User: A tryptophan on a helix of Sphingomonas uracil-DNA glycosylase touches two helices of a 67-residue minibinder. How is this interface arranged?

Target sequence: MYDAAALSALEWWRLAGVDMIVDEAPRNWLRPTPSVPAGSSSAPAAAPSAVPAPAAAPESLPATLDTFRQWLAGAPGLPGDASSRILPVGNPASGLMLLGDMPESDDVRAGQLFSGDLGRLFDRMLAAIGRDRASIYLAALAPGRPAGGRIDPAMLDRLTRIARHHVALAAPRRLLLLGPRPVRALLGLEMAEARGRLHEITLNGVATTAVATFDPQMLYRQPALKAGAWADLRLLLGTAR

Starting binder: MPFTRAEAMDIISRELTPLLPGAKEDQRRFLAGLYDTAVENAGQSEAEAREPAREARHAFKFMFDDD

Predicted complex (target, then binder):
Amino acid sequence: MYDAAALSALEWWRLAGVDMIVDEAPRNWLRPTPSVPAGSSSAPAAAPSAVPAPAAAPESLPATLDTFRQWLAGAPGLPGDASSRILPVGNPASGLMLLGDMPESDDVRAGQLFSGDLGRLFDRMLAAIGRDRASIYLAALAPGRPAGGRIDPAMLDRLTRIARHHVALAAPRRLLLLGPRPVRALLGLEMAEARGRLHEITLNGVATTAVATFDPQMLYRQPALKAGAWADLRLLLGTAR
Amino acid sequence: MPFTRAEAMDIISRELTPLLPGAKEDQRRFLAGLYDTAVENAGQSEAEAREPAREARHAFKFMFDDD
């Protein structure tokens, strides 16, 4: 056991395996480091994502975010009855929107996305990027949980159209897509292709910068994926530091 | 008196030192990277050094804490 009290910076570096030279004079540390931040030094150019619109019966979706949220509570044919749906929460003005897949069973019981132990993990994920649930806008691709957790292709097409409209209404500067279905819905890509780079997408004339990462359930079940998720979060942070 | 790099480094090390007990070699290496990033991002005041230090602590906990 080491004593945390009053250790010199050099002693701490030795214990941690870090060897740093301490400057004697004040400096302007607000200048960026020489342009090799971890994981973003060769940040990929934002790639346009052009998911073809499903050939579609046009659904008349509400034109404002407030009316959209009210509509989502009672919209016919979406997963989950009205009493079990979880509506978007948080602050649309935050500039950061997170889009998850669907409520888990614990979420439906709690009335909150990412509840229980999964919620603790999600809260740590937000804290790692300097946010909490009050300083993001959080929604799921499906507002409720379908029986067996399955979404057929026609429903997925409808949810994709709804989600694209929703993102356009929220108009976030940054969009974090959590898991393969939200990634496919917004980017038209598989996770392996989508992760690791920024995506500039335009939805109804509204531009946003999207990053793809694993959903919290995947991270909870497979902690080895957290290193990749952290890299994705750093990429997201690099867009506006 | 201007806030110095040495003062920022001290604040950051005190924030991150509690993470060292029980850390394995790979975890210590990750933490050293977080320390370096926090020092590079530290601003010109105590508060502006504490902010990146807290972000580094939360990143470490996200990576390595059990749920």
């Amino acid at each position: 056991m080491y004593d945390a009290a009053a250790l010199s910076a050099l002693e701490w570096w030795r214990l941690a395996g870090v060897d740093m030279i301490v400057d004697e004079a004040p400096r302007n540390w607000l200048r960026p480091t020489p342009s090799v931040p971890a994981g973003s030094s060769s940040a990929p150019a934002a790639a346009p994502s052009a998911v073809p619109a499903p050939a579609a019966a046009p659904e008349s979706l509400p034109a404002t975010l407030d009316t959209f949220r009210q509509w989502l509570a009672g919209a016919p044919g979406l997963p989950g009855d009205a009493s079990s749906r979880i509506l978007p929460v948080g602050n649309p003005a935050s500039g950061l929107m997170l889009l998850g897949d669907m409520p888990e069973s614990d979420d439906v019981r709690a009335g909150q996305l990412f509840s229980g132990d999964l919620g603790r993990l999600f809260d740590r994920m937000l804290a790692a990027i300097g946010r909490d649930r009050a300083s993001i806008y959080l929604a799921a691709l499906a507002p409720g949980r379908p029986a067996g957790g399955r979404i057929d292709p026609a429903m997925l097409d409808r949810l994709t159209r709804i989600a694209r409209h929703h993102v356009a209404l929220a108009a976030p500067r940054r969009l974090l897509l959590l898991g393969p279905r939200p990634v496919r819905a917004l980017l038209g890509l598989e996770m392996a292709e989508a992760r690791g780079r920024l995506h500039e997408i335009t939805l109804n004339g509204v531009a946003t910068t999207a990053v793809a990462t694993f959903d919290p359930q995947m991270l909870y079940r497979q902690p080895a994926l957290k290193a990749g998720a952290w890299a994705d979060l750093r990429l997201l942070l690099g867009t506006a530091r | 008196m201007p806030f110095t790099r040495a003062e920022a480094m001290d604040i950051i090390s005190r924030e991150l030192t509690p993470l060292l007990p029980g850390a394995k070699e790979d975890q210590r290496r990750f933490l050293a990277g977080l320390y370096d990033t926090a020092v590079e991002n530290a601003g010109q005041s105590e508060a502006e050094a504490r902010e990146p230090a807290r972000e580094a602590r939360h990143a470490f906990k996200f990576m390595f804490d059990d749920d």

Model: That tryptophan, the target's Trp12, hydrogen-bonds with binder Thr17 and lies against binder Leu20, Leu31 and Tyr35. Another, target Trp230, meets binder Phe30, Ala59, Phe62 and Met63. All structures and binding effects here are computed, not measured. Each mutant is compared with the parent sequence, meaning the best design so far.

User: Is the D67E, L31F mutant a gain, a loss or neutral for binding?

Model: A predicted loss. In the parent sequence, Leu31 rests on target Trp12, while Asp67 touches target Leu121 and Tyr220 and forms a salt bridge with Arg124. The mutant cannot be placed reliably, so neither change can be singled out.

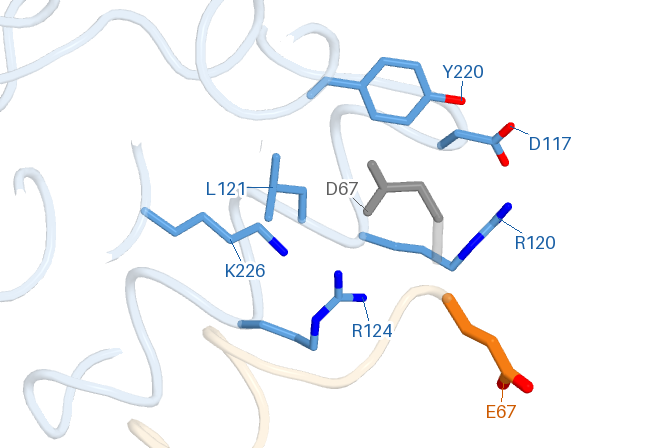
D67E near target Leu121, Arg124 and Tyr220, with the old side chain gray, the new one orange and target residues blue. Here and below, any dashes link polar atoms that lie close in one sampled model; the text counts only contacts that most of the models share.

User: Would R5G with D65P make the binder better?

Model: Probably not; it is predicted to be far worse. Binder Arg5 has no stable target contact, and Asp65 only grazes target Arg124 and Lys226. The mutant's position is uncertain, though glycine in a helix and proline in a loop could both disturb the backbone.

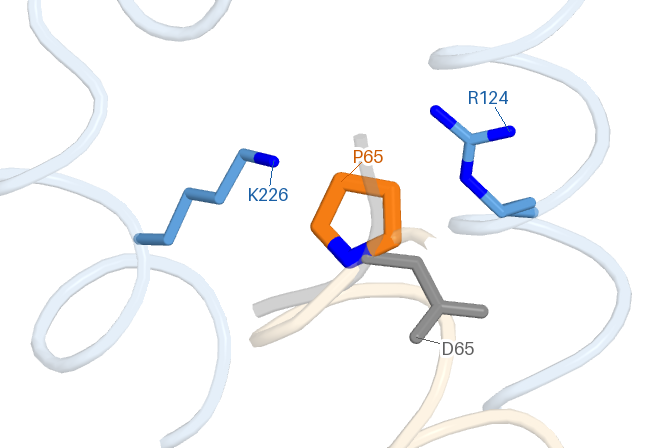
D65P near target Arg124 and Lys226.

User: Is binding worse or better with M9E and T37E?

Model: Better, by prediction, and both changes carry forward. Neither old residue holds a target contact. Now Glu37, on the binder's second helix, forms a salt bridge with target Arg234, while Glu9 brushes target Leu7, Ser8 and Ala9. The charge pair is a plausible cause, but the binder also shifts and neither change is tested alone.

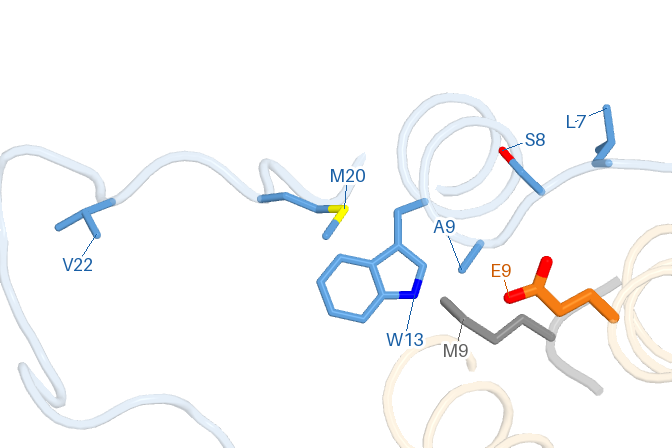
M9E near target Leu7, Ser8 and Ala9.

User: Is F62Q likely to strengthen binding?

Model: No, it is predicted to weaken it greatly. Phe62, on the binder's third helix, nestles among target Leu121, Arg124, Met125, Leu219, Ala229 and Trp230, with a backbone hydrogen bond to Lys226. No dependable placement emerges for the mutant. Polar glutamine presumably suits this largely hydrophobic pocket poorly.

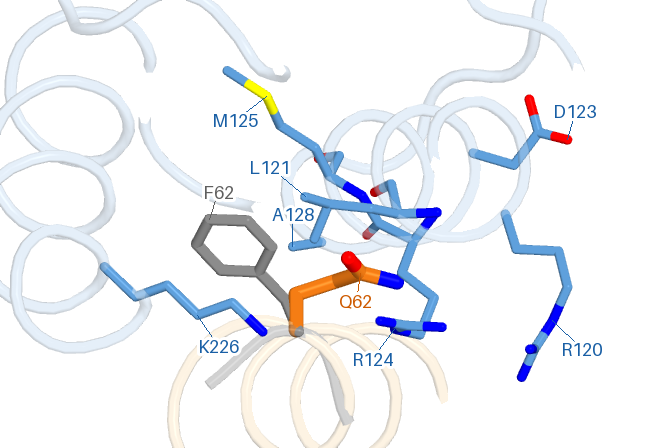
F62Q, laid onto the parent's pose, near target Leu121, Arg124 and Met125.

User: If the parent sequence acquires Y35I and M63Y, which way does binding move?

Model: Sharply downward, in the prediction. Binder Tyr35 lies against target Ala9 and Trp12, and binder Met63 against target Lys226, Ala227 and Trp230. Partners of both tryptophans change at once, and without a trustworthy model of the mutant complex their effects cannot be separated.

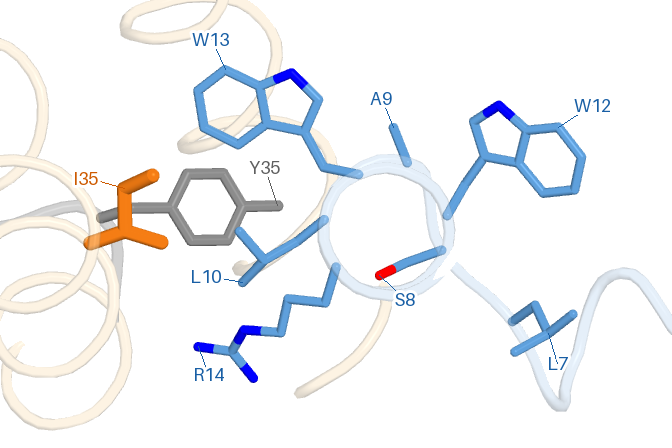
Y35I near target Ala9, Trp12 and Trp13.

User: Is it correct that the E55R mutant outperforms the parent sequence?

Model: Yes, it is predicted to bind better, and the change is kept. On the binder's third helix, Glu55 touches only target Gly130, whereas Arg55 also reaches target Ile129 and Leu237. Its length probably supplies extra packing, since no salt bridge appears. Binder Leu34 also gains contact with target Trp230, while binder Met63 loses it.

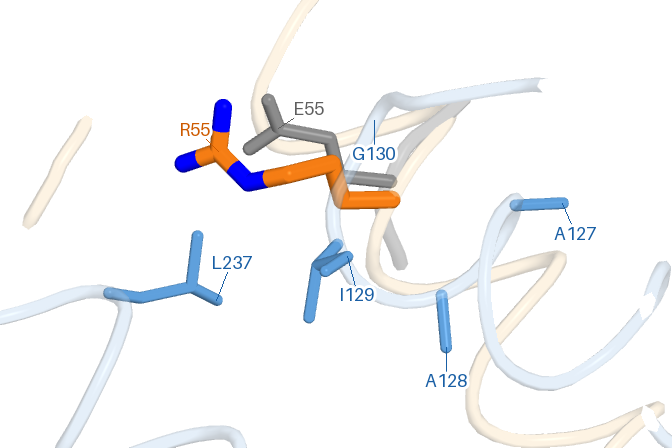
E55R near target Ile129, Gly130 and Leu237.

User: Gain, loss or neutral for L34V with K61Y?

Model: A predicted gain, and both join the parent sequence. Binder Lys61 only grazes target Arg124, but Tyr61 makes a backbone hydrogen bond to it. The smaller Val34 eases off target Trp230, just brushing it and Leu30. Binder Arg29 also comes near the like-charged target Arg27. The hydrogen bond may help, but the result belongs to the pair.

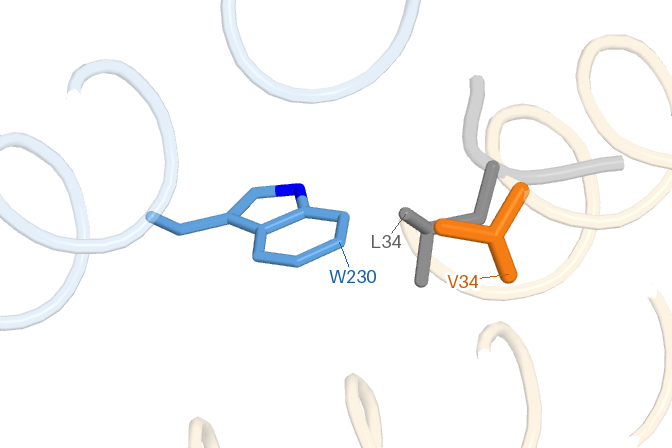
L34V near target Trp230.

User: Would D10L with F62Y improve the binder?

Model: Probably not; predicted binding is far worse. Binder Asp10 skims target Ala5, whereas Leu10 rests on target Ala6. Tyr62 keeps much of the phenylalanine's pocket but loses target Leu219 and Ala229, and binder Tyr61 loses its hydrogen bond. The pocket may dislike a polar group, as F62Q also suggests, though D10L could contribute.

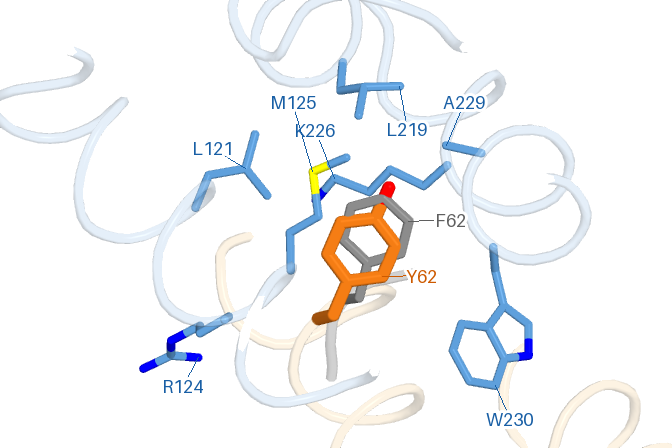
F62Y among target Leu121, Met125, Leu219, Ala229 and Trp230.

User: Is binding worse or better with R29V and Y35I?

Model: Worse, as modelled. Val29 removes the positive charge near target Arg27, but Ile35 loses the tyrosine's contact with target Trp12. The binder shifts, its Leu16 and Leu31 leave Trp12, and its Arg28 leaves target Ala16. That lost packing probably outweighs any relief from repulsion.

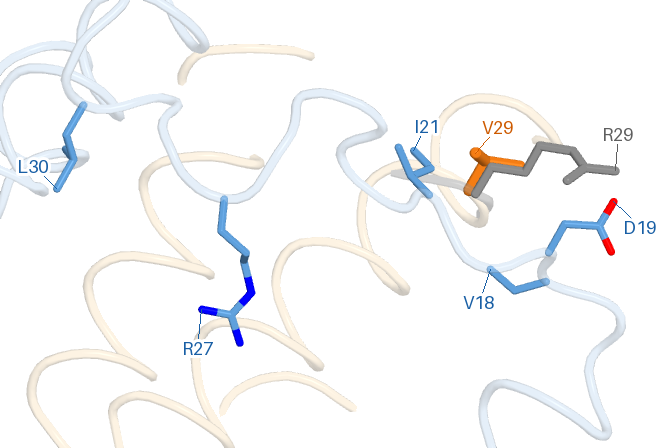
R29V near target Val18, Arg27 and Leu30.

User: Is L31F alone likely to strengthen binding?

Model: No, the prediction is much weaker binding. Leu31, on the binder's second helix, sits against target Trp12, while Phe31 merely grazes target Trp13. Binder Arg55 also loses target Ala128. Both leucine and phenylalanine are hydrophobic, so size or shape is the likely problem.

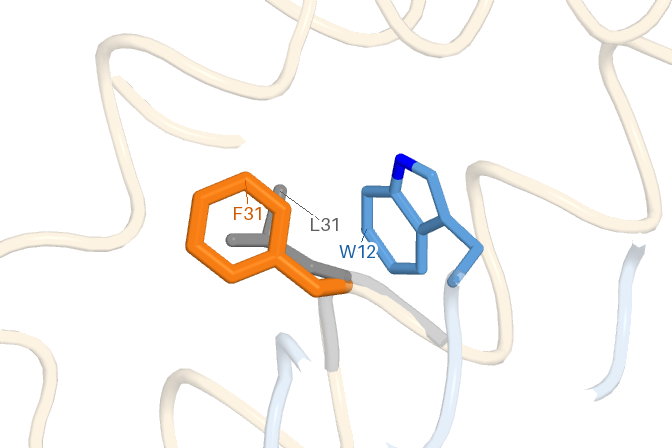
L31F near target Trp12.

User: Suppose the parent sequence takes F3Y and R55K. Where does binding go?

Model: Steeply downward, by prediction. Binder position 3, in a loop, makes no lasting target contact either way. Lys55 keeps target Ile129 and Gly130 but loses the arginine's contacts with Ala128 and Leu237. This suggests that positive charge alone is not enough, although F3Y cannot be excluded.

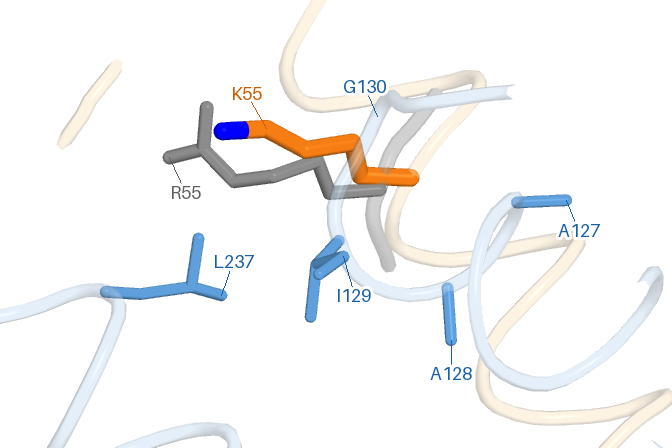
R55K near target Ala128, Ile129, Gly130 and Leu237.

User: Is it fair to say F30V outperforms the parent sequence?

Model: No, it is predicted to fall far short. Phe30, on the binder's second helix, spans target Trp29, Leu30 and Trp230. Valine holds none of them, probably because it is too short to bridge this hydrophobic patch. Binder Met63 regains Trp230, but binder Tyr61 loses its hydrogen bond.

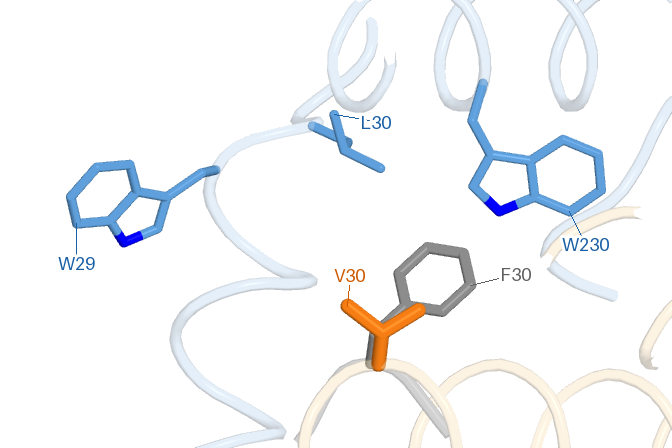
F30V near target Trp29, Leu30 and Trp230.

User: Does L20H count as a gain, a loss or neutral?

Model: A computed loss. His20, on the binder's first helix, touches target Trp12 and Ala16 just as leucine does, but the binder moves. Its Tyr35 leaves Trp12 and its Arg28 leaves Ala16, although its Leu31 picks up target Trp13. The flatter, more polar histidine may seat less well on this nonpolar surface.

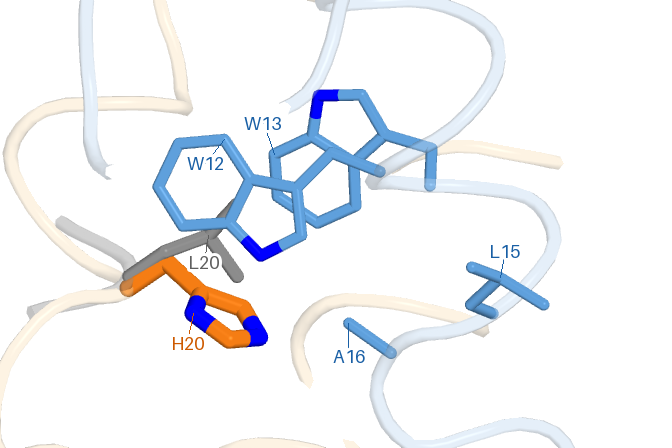
L20H near target Trp12 and Ala16.

User: Would D10E with R29E make a better binder?

Model: Probably not; predicted binding is about the same, so the parent sequence stays. Binder position 10 trades a light touch on target Ala5 for packing against Ala6. Glu29 ends the like-charge pairing with target Arg27 but forms no salt bridge. Binder Ser13 now touches target Leu7 and hydrogen-bonds to its backbone. The contacts do not explain the flat result.

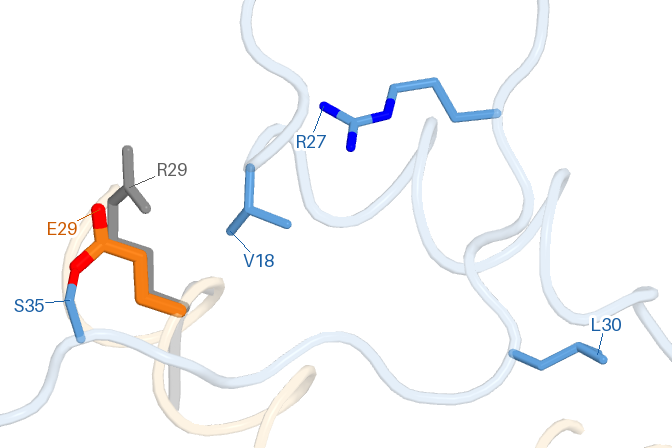
R29E near target Val18, Arg27 and Leu30.

User: Is binding worse or better with L31Y?

Model: Worse, in the prediction. Tyr31 loses the leucine's contact with target Trp12 and finds no steady replacement. The binder shifts, taking its Leu16 and Leu20 off Trp12 and its Arg28 off target Ala16. As with L31F, an aromatic ring seems to fit poorly here.

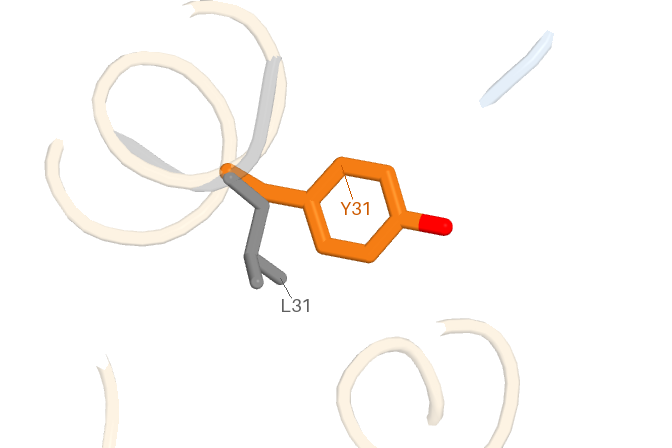
L31Y, with the old binder laid onto the new pose and no target residue drawn.

User: Are A32Y and Y35I together likely to strengthen binding?

Model: No, they are expected to weaken it. Binder Ala32 rests on target Trp13, whereas Tyr32 meets target Tyr2, and Ile35 again lacks the tyrosine's contact with target Trp12. The binder moves, its Leu16 and Leu20 lose Trp12, and its Arg28 loses target Ala16. A tyrosine one helical turn away apparently cannot stand in for Tyr35.

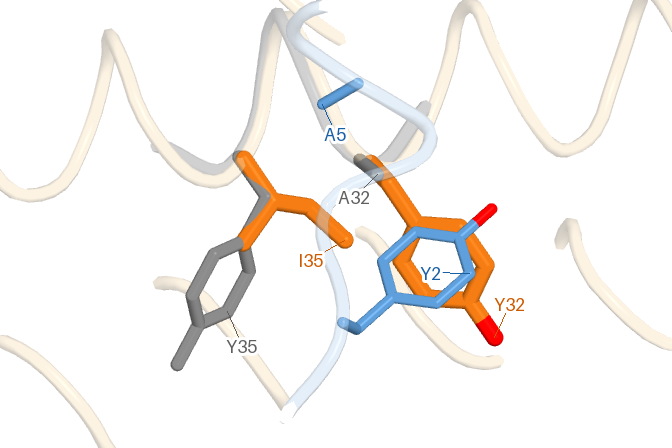
A32Y and Y35I near target Tyr2 and Ala5, with the old binder laid onto the new pose.

User: If the parent sequence acquires V34W and D65W, which way does binding move?

Model: Far downward, as computed. Binder Trp34 presses on target Trp230, which valine only brushes. Binder Trp65 keeps the aspartate's contact with target Arg124 and adds a backbone hydrogen bond to Lys226. Binder Arg29 and Met63 gain target Val18 and Trp230, respectively. However, binder Tyr61 loses its hydrogen bond and Phe62 its packing against Lys226. Crowding is possible, but the contacts do not explain so large a drop.

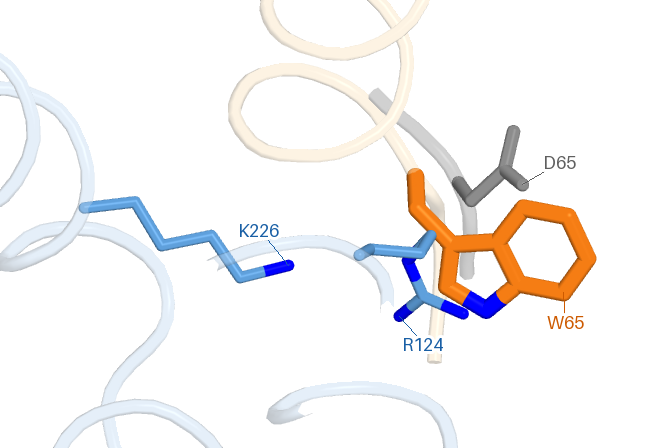
D65W near target Arg124 and Lys226.

User: Which design ranks best overall?

Model: The one carrying M9E, L34V, T37E, E55R and K61Y. It is predicted to bind far better than the start, with a confidently modelled interface.

Its sequence: MPFTRAEAEDIISRELTPLLPGAKEDQRRFLAGVYDEAVENAGQSEAEAREPARRARHAFYFMFDDD

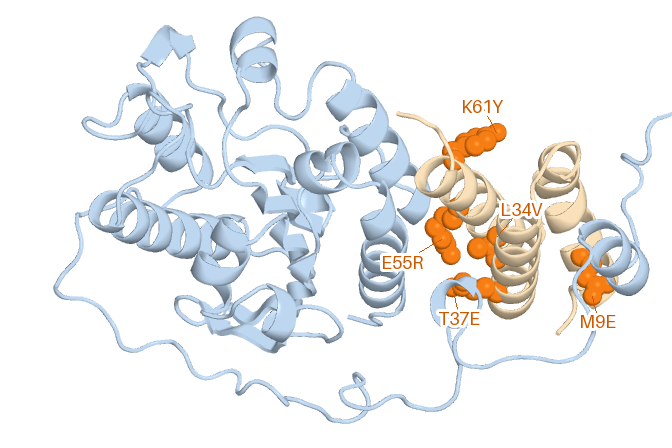
The whole final complex, with the target pale blue, the binder pale orange and side chains that differ from the start as orange spheres.

User: What does this target want from a binder?

Model: The predictions favor closely fitted hydrophobic side chains around target Trp12 and Trp230. Near Trp230, that means phenylalanine at binder position 62, filling the pocket lined by target Leu121, Met125 and Leu219, and another at position 30, reaching target Trp29 and Leu30. Around Trp12, they favor leucines at binder positions 20 and 31 and probably tyrosine at 35, which is never changed alone. Binder Thr17 adds a hydrogen bond whose value is untested.

Beyond these patches, they favor arginine at binder position 55, lying against target Ile129 and Leu237. Binder Glu37, paired with target Arg234, and binder Tyr61, beside target Arg124, also look useful, though each arrives with a second change.

They disfavor polar replacements at binder positions 62 and 20, aromatic rings at 31 and a short side chain at 30. Paired changes also caution against isoleucine at 35, lysine at 55, and proline or tryptophan at 65. Extra contacts or relief of a like-charge pairing do not by themselves ensure better predicted binding.